# Tuning an antibody Fv against a DUF3253 protein

Our target was a DUF3253 domain-containing protein from Methylovirgula sp. 4M-Z18: MDDILIAMCADVGAEKTIDPIAAAKAAGEARGGDELAWRSLLTEVRQTAVGLARQGKLVIYRKGKPADPDDFRGVYRIGLPRSE

We began with this antibody Fv: VH: DVQLQESGPSLVKPSQTLSLTCSVTGDSISNSVWSWIRKFPGNRLEYMGYVLGKGTAVYNPSLKSRISITRDTSKNQYYLDLNSVTTEDTATYYCANIAKGYWGQGTLVTVSA VL: DIVLTQSPATLSVTPGNSVSLSCRASQSVSGYLHWYQQKSHESPRLLIKATSQRMSGIPSRFSGSGSGTDFTLSINSVETEDFGMYFCQQLYSFPFTFGGGTKLEIK

Co-folded model of the target and the binder:
Amino acid sequence: MDDILIAMCADVGAEKTIDPIAAAKAAGEARGGDELAWRSLLTEVRQTAVGLARQGKLVIYRKGKPADPDDFRGVYRIGLPRSE
Amino acid sequence: DVQLQESGPSLVKPSQTLSLTCSVTGDSISNSVWSWIRKFPGNRLEYMGYVLGKGTAVYNPSLKSRISITRDTSKNQYYLDLNSVTTEDTATYYCANIAKGYWGQGTLVTVSA
Amino acid sequence: DIVLTQSPATLSVTPGNSVSLSCRASQSVSGYLHWYQQKSHESPRLLIKATSQRMSGIPSRFSGSGSGTDFTLSINSVETEDFGMYFCQQLYSFPFTFGGGTKLEIK
Repeated sequence: MDDILIAMCADVGAEKTIDPIAAAKAAGEARGGDELAWRSLLTEVRQTAVGLARQGKLVIYRKGKPADPDDFRGVYRIGLPRSE
Repeated sequence: DVQLQESGPSLVKPSQTLSLTCSVTGDSISNSVWSWIRKFPGNRLEYMGYVLGKGTAVYNPSLKSRISITRDTSKNQYYLDLNSVTTEDTATYYCANIAKGYWGQGTLVTVSA
Repeated sequence: DIVLTQSPATLSVTPGNSVSLSCRASQSVSGYLHWYQQKSHESPRLLIKATSQRMSGIPSRFSGSGSGTDFTLSINSVETEDFGMYFCQQLYSFPFTFGGGTKLEIK
């Protein structure tokens, strides 16, 4: 899970972010799952993104701004850390 | 009918780059997950990495920064580049789509001086 | 990396008898385990996906079971065409590692 999140974020670049649903779909297909497998992966995506954000490897974004990985709710996106 | 076919050199010298092409017919590579897998002498299989139809690639850490997997949707092909090869890279190389159960026939690549 | 240990390494069987092949993971793979058959000079053939889901065109004498770390491929009434190598693969945690294989051969 860590590796696909990092790779997808790197691919879109630091000025863009990825949708957790898109990450779950990619991970589910890589695991050989059917088209519905991604729904069961959303919790794992969130937990992985939080873990990577705590390590400073990725950032949780809400409405285009960094969010606290330990205290956020609702719709979120995942991206690379930005210089500033 | 979906077919995957590996192509490239069968002999590569140490320190050179091993470059392979997977040609896909009967399905589009623009979606799904497209993999490279190799089988060493002695029947050991290694998952090398994959590329998504949208171009994002994920690599086995055991290959460090030596590996690159890319694709060209206009040619319906995806590619393996493995840099700085040694004799330990001698293997049969397969392209595959694991989720759909498609495998190429495999191509033996020998790394020898 | 998740290590998959297949046993036995070689299994000799008389056609008509039934066999079970073992795959044990070093940690839970949550049912993300595939079984492959590979005959001499052929590509791997996916038999069973996700522990127990037999692929289309695979004979009903093949079945998969297990959970967590312990998985089994069963072949009821082995036929001569079933001889070859069998591999398990986990697809839970990347890299998606393979077992060392079990060779099924005629007794």

Let's look first at the site. One helical stretch of the target offered hydrophobic Ile4, Ala7 and Met8, flanked by Asp3 and Asp11. Another carried Ala26, Glu29, Ala30 and Arg31 and led into a loop at Gly32 and Gly33, beyond which lay the helical residues Ala37, Leu41 and Glu44.

The antibody's heavy chain (HC) covered mainly the first stretch and the patch around Ala30, while its light chain (LC) gathered around Arg31. I'll mark antibody residues HC or LC, numbered sequentially along each chain; residues without a chain label belong to the target. Every structure and outcome I describe was predicted by computation, and none was measured in the laboratory.

## 1. HC L52I

With HC L52I, predicted affinity stayed about the same, and the starting design remained the parent, meaning the best design so far. Leucine at this CDR-H2 position had rested against target Ala26, whereas isoleucine only grazed it. Moving the branch in the side chain loosened that contact at no evident cost.

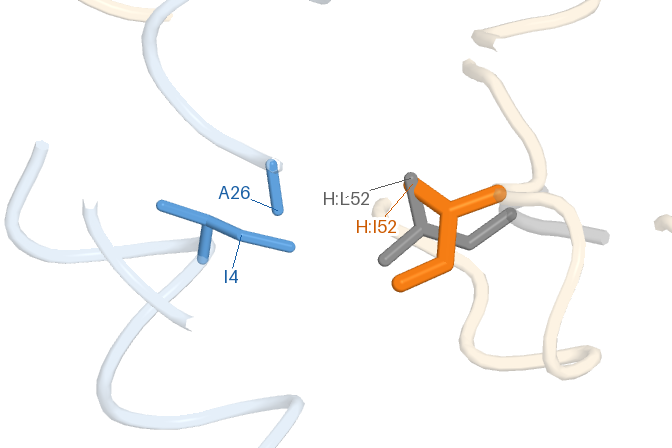
HC L52I is shown near target Ile4 and Ala26, with the old side chain in gray, the new one in orange and target residues in blue. The close-ups each come from a single predicted structure, whose polar contacts are dashed; some don't hold up in repeat predictions, and the text doesn't count them.

## 2. HC V33L

HC V33L was predicted to weaken binding and was dropped. In CDR-H1, valine had fitted against target Glu29 and Ala30, but leucine kept only Ala30. The effects spread: HC Tyr50 left Ile4 and Ala30 and hydrogen-bonded to Asp3, while HC Thr56 lost Met8. I read this as a snug spot, where even one extra carbon could unsettle the neighbours.

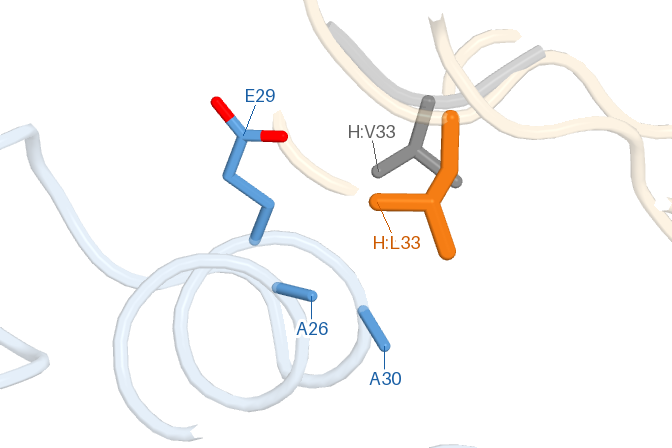
HC V33L is shown with target Ala26, Glu29 and Ala30.

## 3. HC A99G

The modelled interface was about as good after HC A99G, so the parent stood. The alanine methyl group in CDR-H3 had lain against target Gly32, and glycine left only a glancing contact. That methyl apparently contributed little on balance.

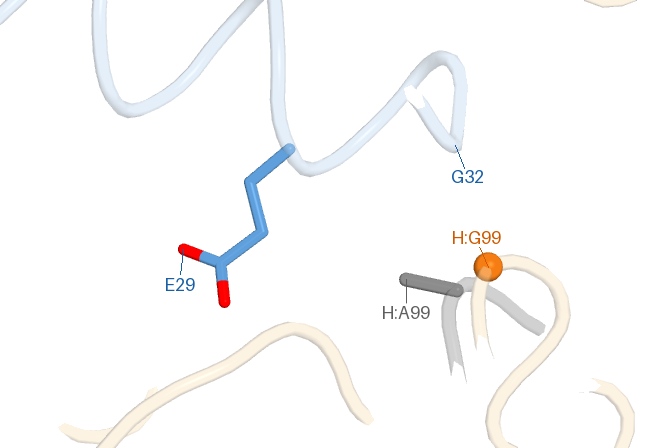
HC A99G is shown beside target Glu29 and Gly32.

## 4. LC F94Y and LC F96W

Together, LC F94Y and LC F96W made a poorer predicted binder, and neither was kept. Both sat in CDR-L3. LC Tyr94 met target Asp3 as phenylalanine had, while the larger ring of LC Trp96 lay against Arg31 instead of Ala30. The backbone of LC Leu91 also gained a hydrogen bond to Arg31. Losing the cover over Ala30 may have outweighed that gain, though we can't separate the two mutations.

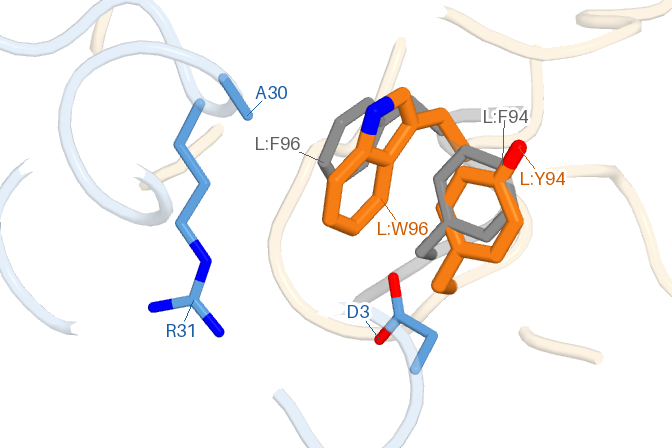
LC F96W and LC F94Y appear with target Asp3, Ala30 and Arg31.

## 5. HC S32G and HC T56D

Predicted affinity decreased with HC S32G and HC T56D, and the pair was discarded. HC position 32 only brushed target Glu29, before and after. HC Thr56, in CDR-H2, had done much more, lying against Ala7, Met8 and Asp11 and hydrogen-bonding to Asp11. Aspartate lost that bond and the Ala7 contact, and it put a negative charge beside Asp11. Repulsion was the likely culprit, although this trial didn't isolate it.

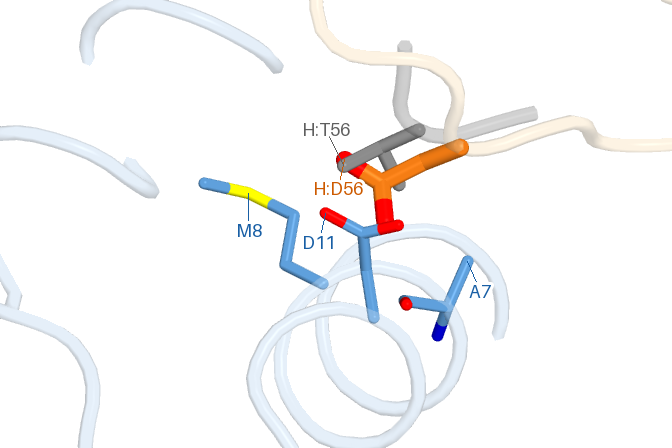
HC T56D is drawn with target Ala7, Met8 and Asp11.

## 6. HC Y50G

The modelled interface deteriorated with HC Y50G, so tyrosine stayed. Its ring had bridged target Ile4 and Ala30 from CDR-H2, and glycine made no lasting contact. HC Ala99 also came away from Gly32. The light chain gained a backbone hydrogen bond from LC Leu91 to Arg31 and a contact between LC Tyr92 and Glu44, but these seemingly couldn't replace a ring covering hydrophobic surface.

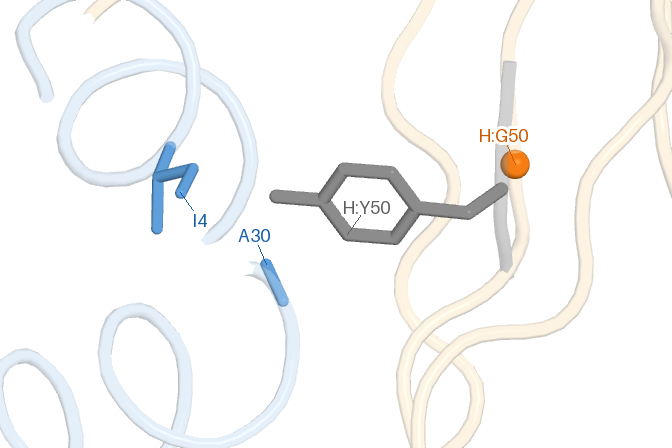
HC Y50G is shown with target Ile4 and Ala30.

## 7. LC Y92G and LC F94G

LC Y92G and LC F94G together gave a better predicted binder, which became the parent. LC Tyr92 had leaned on target Arg31 and hydrogen-bonded to it through the backbone, while LC Phe94 had met Asp3. Now LC Gly92 scarcely reached Arg31, and LC Gly94 had no steady partner.

Why should that help? The lost contacts don't tell us. Perhaps the glycines let CDR-L3 settle more comfortably, or left charged target side chains more open to water.

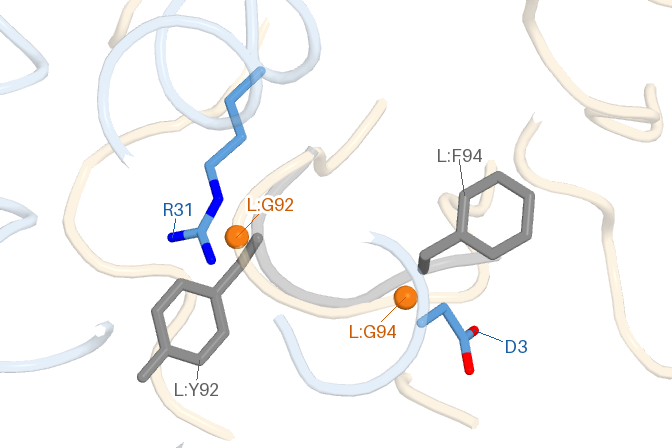
LC Y92G and LC F94G appear with target Asp3 and Arg31.

## 8. HC A57N and LC G92S

The modelled interaction got weaker with HC A57N and LC G92S, and both were left behind. HC position 57, in CDR-H2, skimmed target Ala7 either way. LC Ser92 restored a backbone hydrogen bond to Arg31, but HC Tyr50 lost its contact with Ile4. That hydrophobic contact may have mattered more, though I can't assign its loss to either mutation.

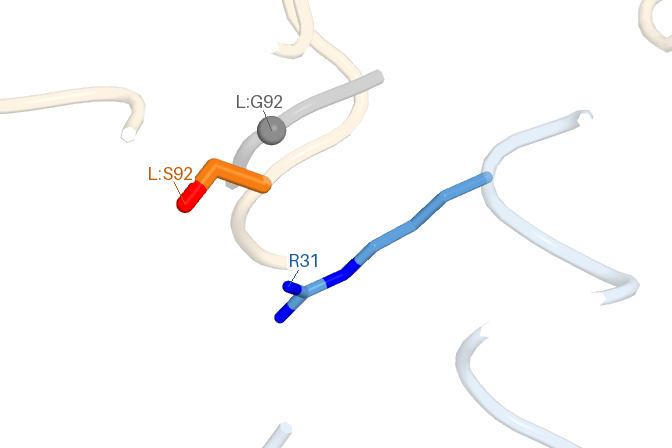
LC G92S is shown next to target Arg31.

## 9. LC G92Y

Putting tyrosine back with LC G92Y decreased predicted affinity, so glycine remained. Tyrosine recovered its packing and backbone hydrogen bond with target Arg31. Across the interface, however, HC Ser32 lost a hydrogen bond to Glu29 that the parent had made. This single reversal showed that LC Gly92 mattered in its own right, possibly by letting the heavy chain sit better.

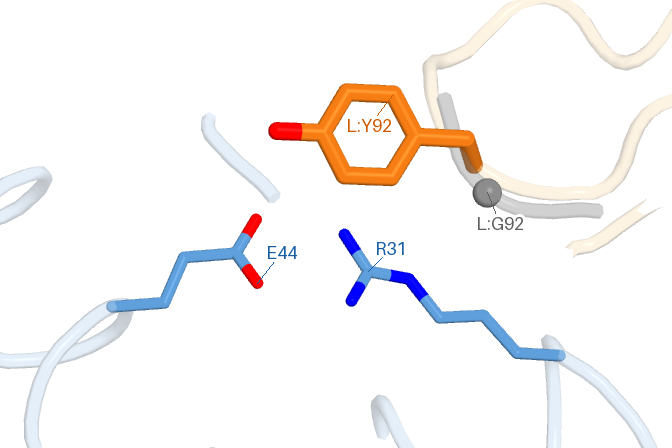
LC G92Y is drawn with target Arg31 and Glu44.

## 10. HC L52E and HC T56S

HC L52E with HC T56S was predicted to weaken binding greatly, and the parent was retained. HC Glu52 still met target Ala26, but brought a charge to a nonpolar contact. HC Ser56 held on to Ala7 and Met8 while losing Asp11, hydrogen bond included. Either change could have been costly. Notice that keeping a hydroxyl group wasn't enough to keep the bond in this design.

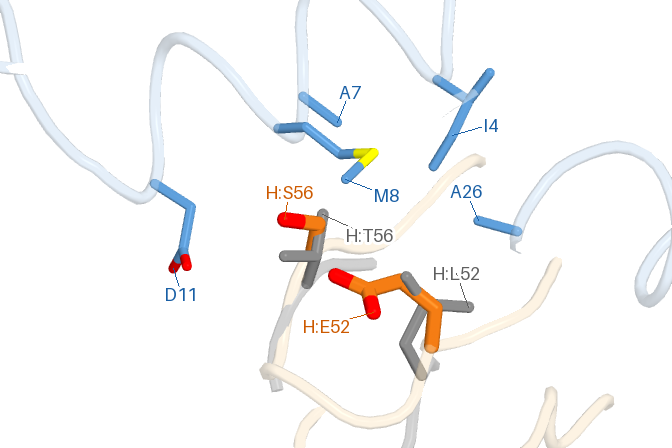
HC T56S and HC L52E are shown with target Ile4, Ala7, Met8, Asp11 and Ala26.

## 11. LC G94F

The reversal LC G94F made a poorer predicted binder and wasn't adopted. Phenylalanine regained its contact with target Asp3, where glycine had made none. A nonpolar ring can screen a carboxylate from water while offering little in return, which might explain the cost. So each of the glycines from trial 7 outperformed the aromatic residue it had replaced, at least with the other present.

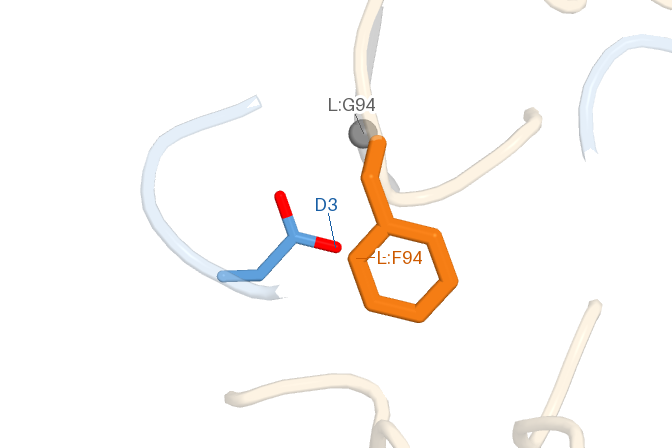
LC G94F is shown beside target Asp3.

## 12. HC V33F and LC Y32N

With HC V33F and LC Y32N, the modelled interface deteriorated sharply, and the pair was dropped. In the parent, HC Val33 had touched target Glu29 and Ala30, and LC Tyr32, in CDR-L1, had lain against Arg31. The variant couldn't be placed reliably on the target, so we had no new contacts to read. Crowding by phenylalanine would fit trial 2, but removing the ring beside Arg31 could also have hurt.

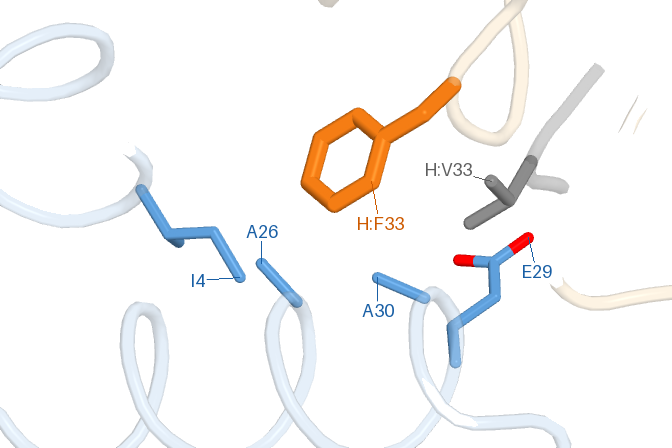
HC V33F appears with target Ile4, Ala26, Glu29 and Ala30.

## 13. HC V33K and LC L91Y

Predicted affinity decreased steeply with HC V33K and LC L91Y, leaving the parent in place. A long, charged lysine replaced the compact valine by target Glu29 and Ala30, and a bulky ring replaced the CDR-L3 leucine against Arg31. You might imagine lysine pairing with Glu29, but no trustworthy arrangement of the complex emerged. Either side chain may have been too large.

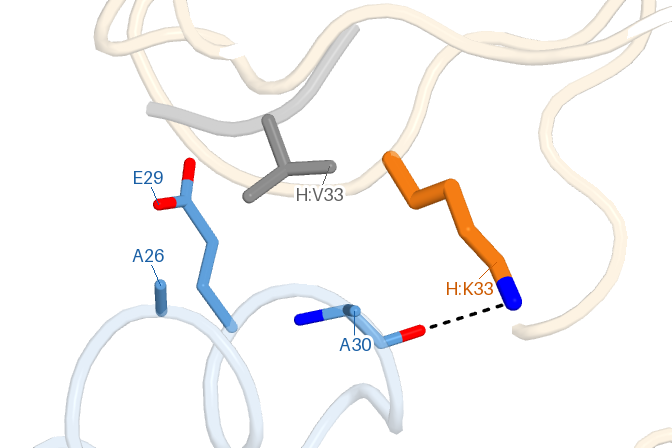
HC V33K is drawn with target Ala26, Glu29 and Ala30.

## 14. HC V58A and LC L91F

HC V58A plus LC L91F produced a far poorer predicted binder, which was set aside. HC Val58 had contacted target Asp3 and Ile4 from CDR-H2, and LC Leu91 had supported Arg31. The variant's position on the target was too uncertain to interpret. Alanine may have left a gap by Ile4, or phenylalanine may have crowded Arg31.

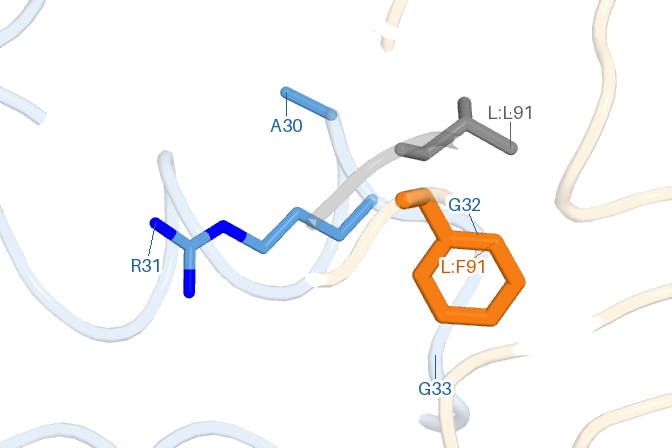
LC L91F is shown with target Ala30, Arg31, Gly32 and Gly33.

## 15. HC K54N

HC K54N left predicted affinity essentially unchanged and wasn't carried forward. This CDR-H2 lysine had only just reached target Asp11, and asparagine made no consistent contact. Opposite charges nearby can look important, but this pair apparently added little.

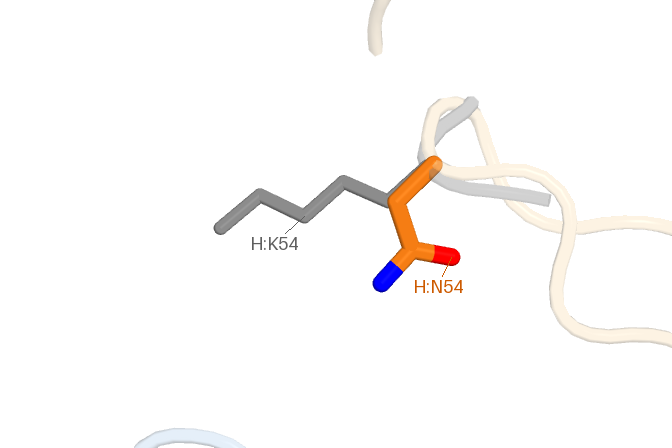
HC K54N is shown with no target residue close enough to be drawn.

## 16. LC Y32W

The modelled interaction got stronger with LC Y32W, and this design became the parent. Tyrosine had rested on target Arg31 alone. Tryptophan kept that contact and extended to Gly33 and Leu41, while the backbone of LC Leu91 gained a hydrogen bond to Arg31. The broader ring probably suited this surface because it could lie along the arginine, approach the glycine backbone closely and still reach a hydrophobic leucine.

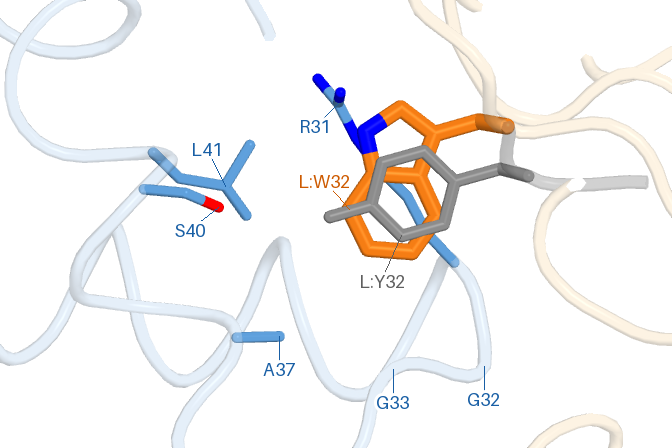
LC Y32W appears with target Arg31, Gly32, Gly33, Ala37, Ser40 and Leu41.

## 17. HC L52V and LC L91E

HC L52V and LC L91E were predicted to weaken binding severely, and neither was kept. Valine shortened the side chain facing target Ala26, and glutamate replaced the leucine nestled against Arg31. A salt bridge there might sound attractive, but the complex couldn't be modelled with confidence. Since a looser Ala26 contact was tolerated in trial 1, I suspect the loss of LC Leu91, though it was never changed alone.

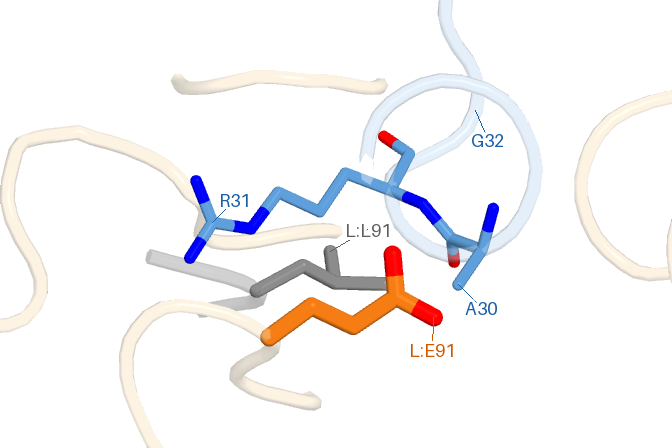
LC L91E is drawn with target Ala30, Arg31 and Gly32.

## 18. HC T56I and LC G92N

After HC T56I and LC G92N, the modelled interface deteriorated, so the parent stood. HC Ile56 preserved the packing against target Ala7, Met8 and Asp11 but had no hydroxyl to bond with Asp11. LC Asn92 formed backbone and side-chain hydrogen bonds to Arg31, where glycine had merely brushed Arg31 and Glu44. Those bonds seemingly didn't repay the loss of the threonine, the glycine or both.

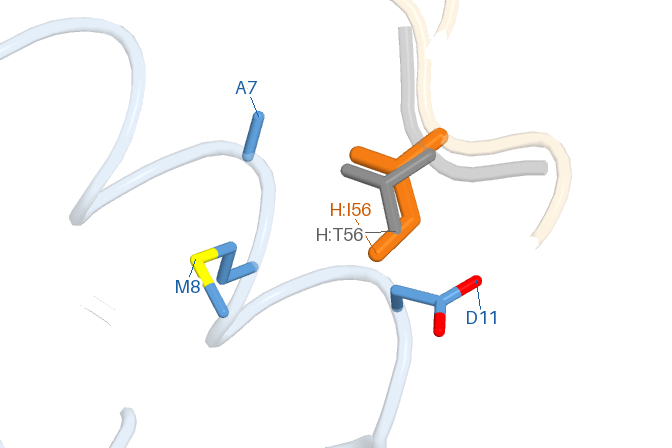
HC T56I is shown with target Ala7, Met8 and Asp11.

## The resulting design and its lessons

The best design overall came from trial 16: VH: DVQLQESGPSLVKPSQTLSLTCSVTGDSISNSVWSWIRKFPGNRLEYMGYVLGKGTAVYNPSLKSRISITRDTSKNQYYLDLNSVTTEDTATYYCANIAKGYWGQGTLVTVSA VL: DIVLTQSPATLSVTPGNSVSLSCRASQSVSGWLHWYQQKSHESPRLLIKATSQRMSGIPSRFSGSGSGTDFTLSINSVETEDFGMYFCQQLGSGPFTFGGGTKLEIK

It carried LC Y32W, LC Y92G and LC F94G, with the heavy chain unchanged. It was a far better predicted binder than the starting Fv, and its interface was modelled with confidence.

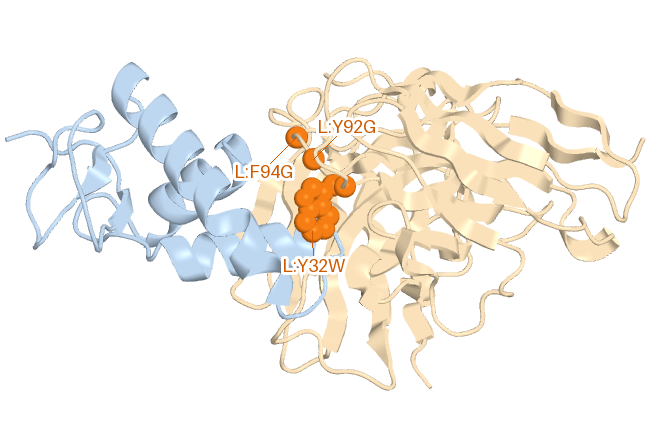
The whole final complex is shown with the target in pale blue, the binder in pale orange and the side chains that differ from the start as orange spheres.

So what did this target want? Around Arg31, the predictions favored a broad aromatic ring, LC Trp32, alongside the aliphatic LC Leu91. Hydrogen bonds ran from the LC Leu91 backbone to Arg31, and from LC His34 and LC Lys49 to the backbones of Arg31 and Gly32, respectively.

Across the helices, they favored a close, largely hydrophobic fit. Compact HC Val33 and aromatic HC Tyr50 and LC Phe96 surrounded Ala30, with HC Tyr50 and HC Val58 on Ile4 and HC Leu52 or isoleucine by Ala26. Small hydroxyl-bearing residues served the acidic edges, HC Thr56 at Asp11 and HC Ser32 at Glu29.

The predictions argued against enlarging HC Val33 or stripping the ring from HC Tyr50. On the evidence of paired mutations only, they also discouraged replacing LC Leu91 or HC Thr56, or putting an acid at HC position 52. And at LC positions 92 and 94 they favored glycine over side chains that touched more of the target, so an added contact was worth having only when the whole modelled interface benefited.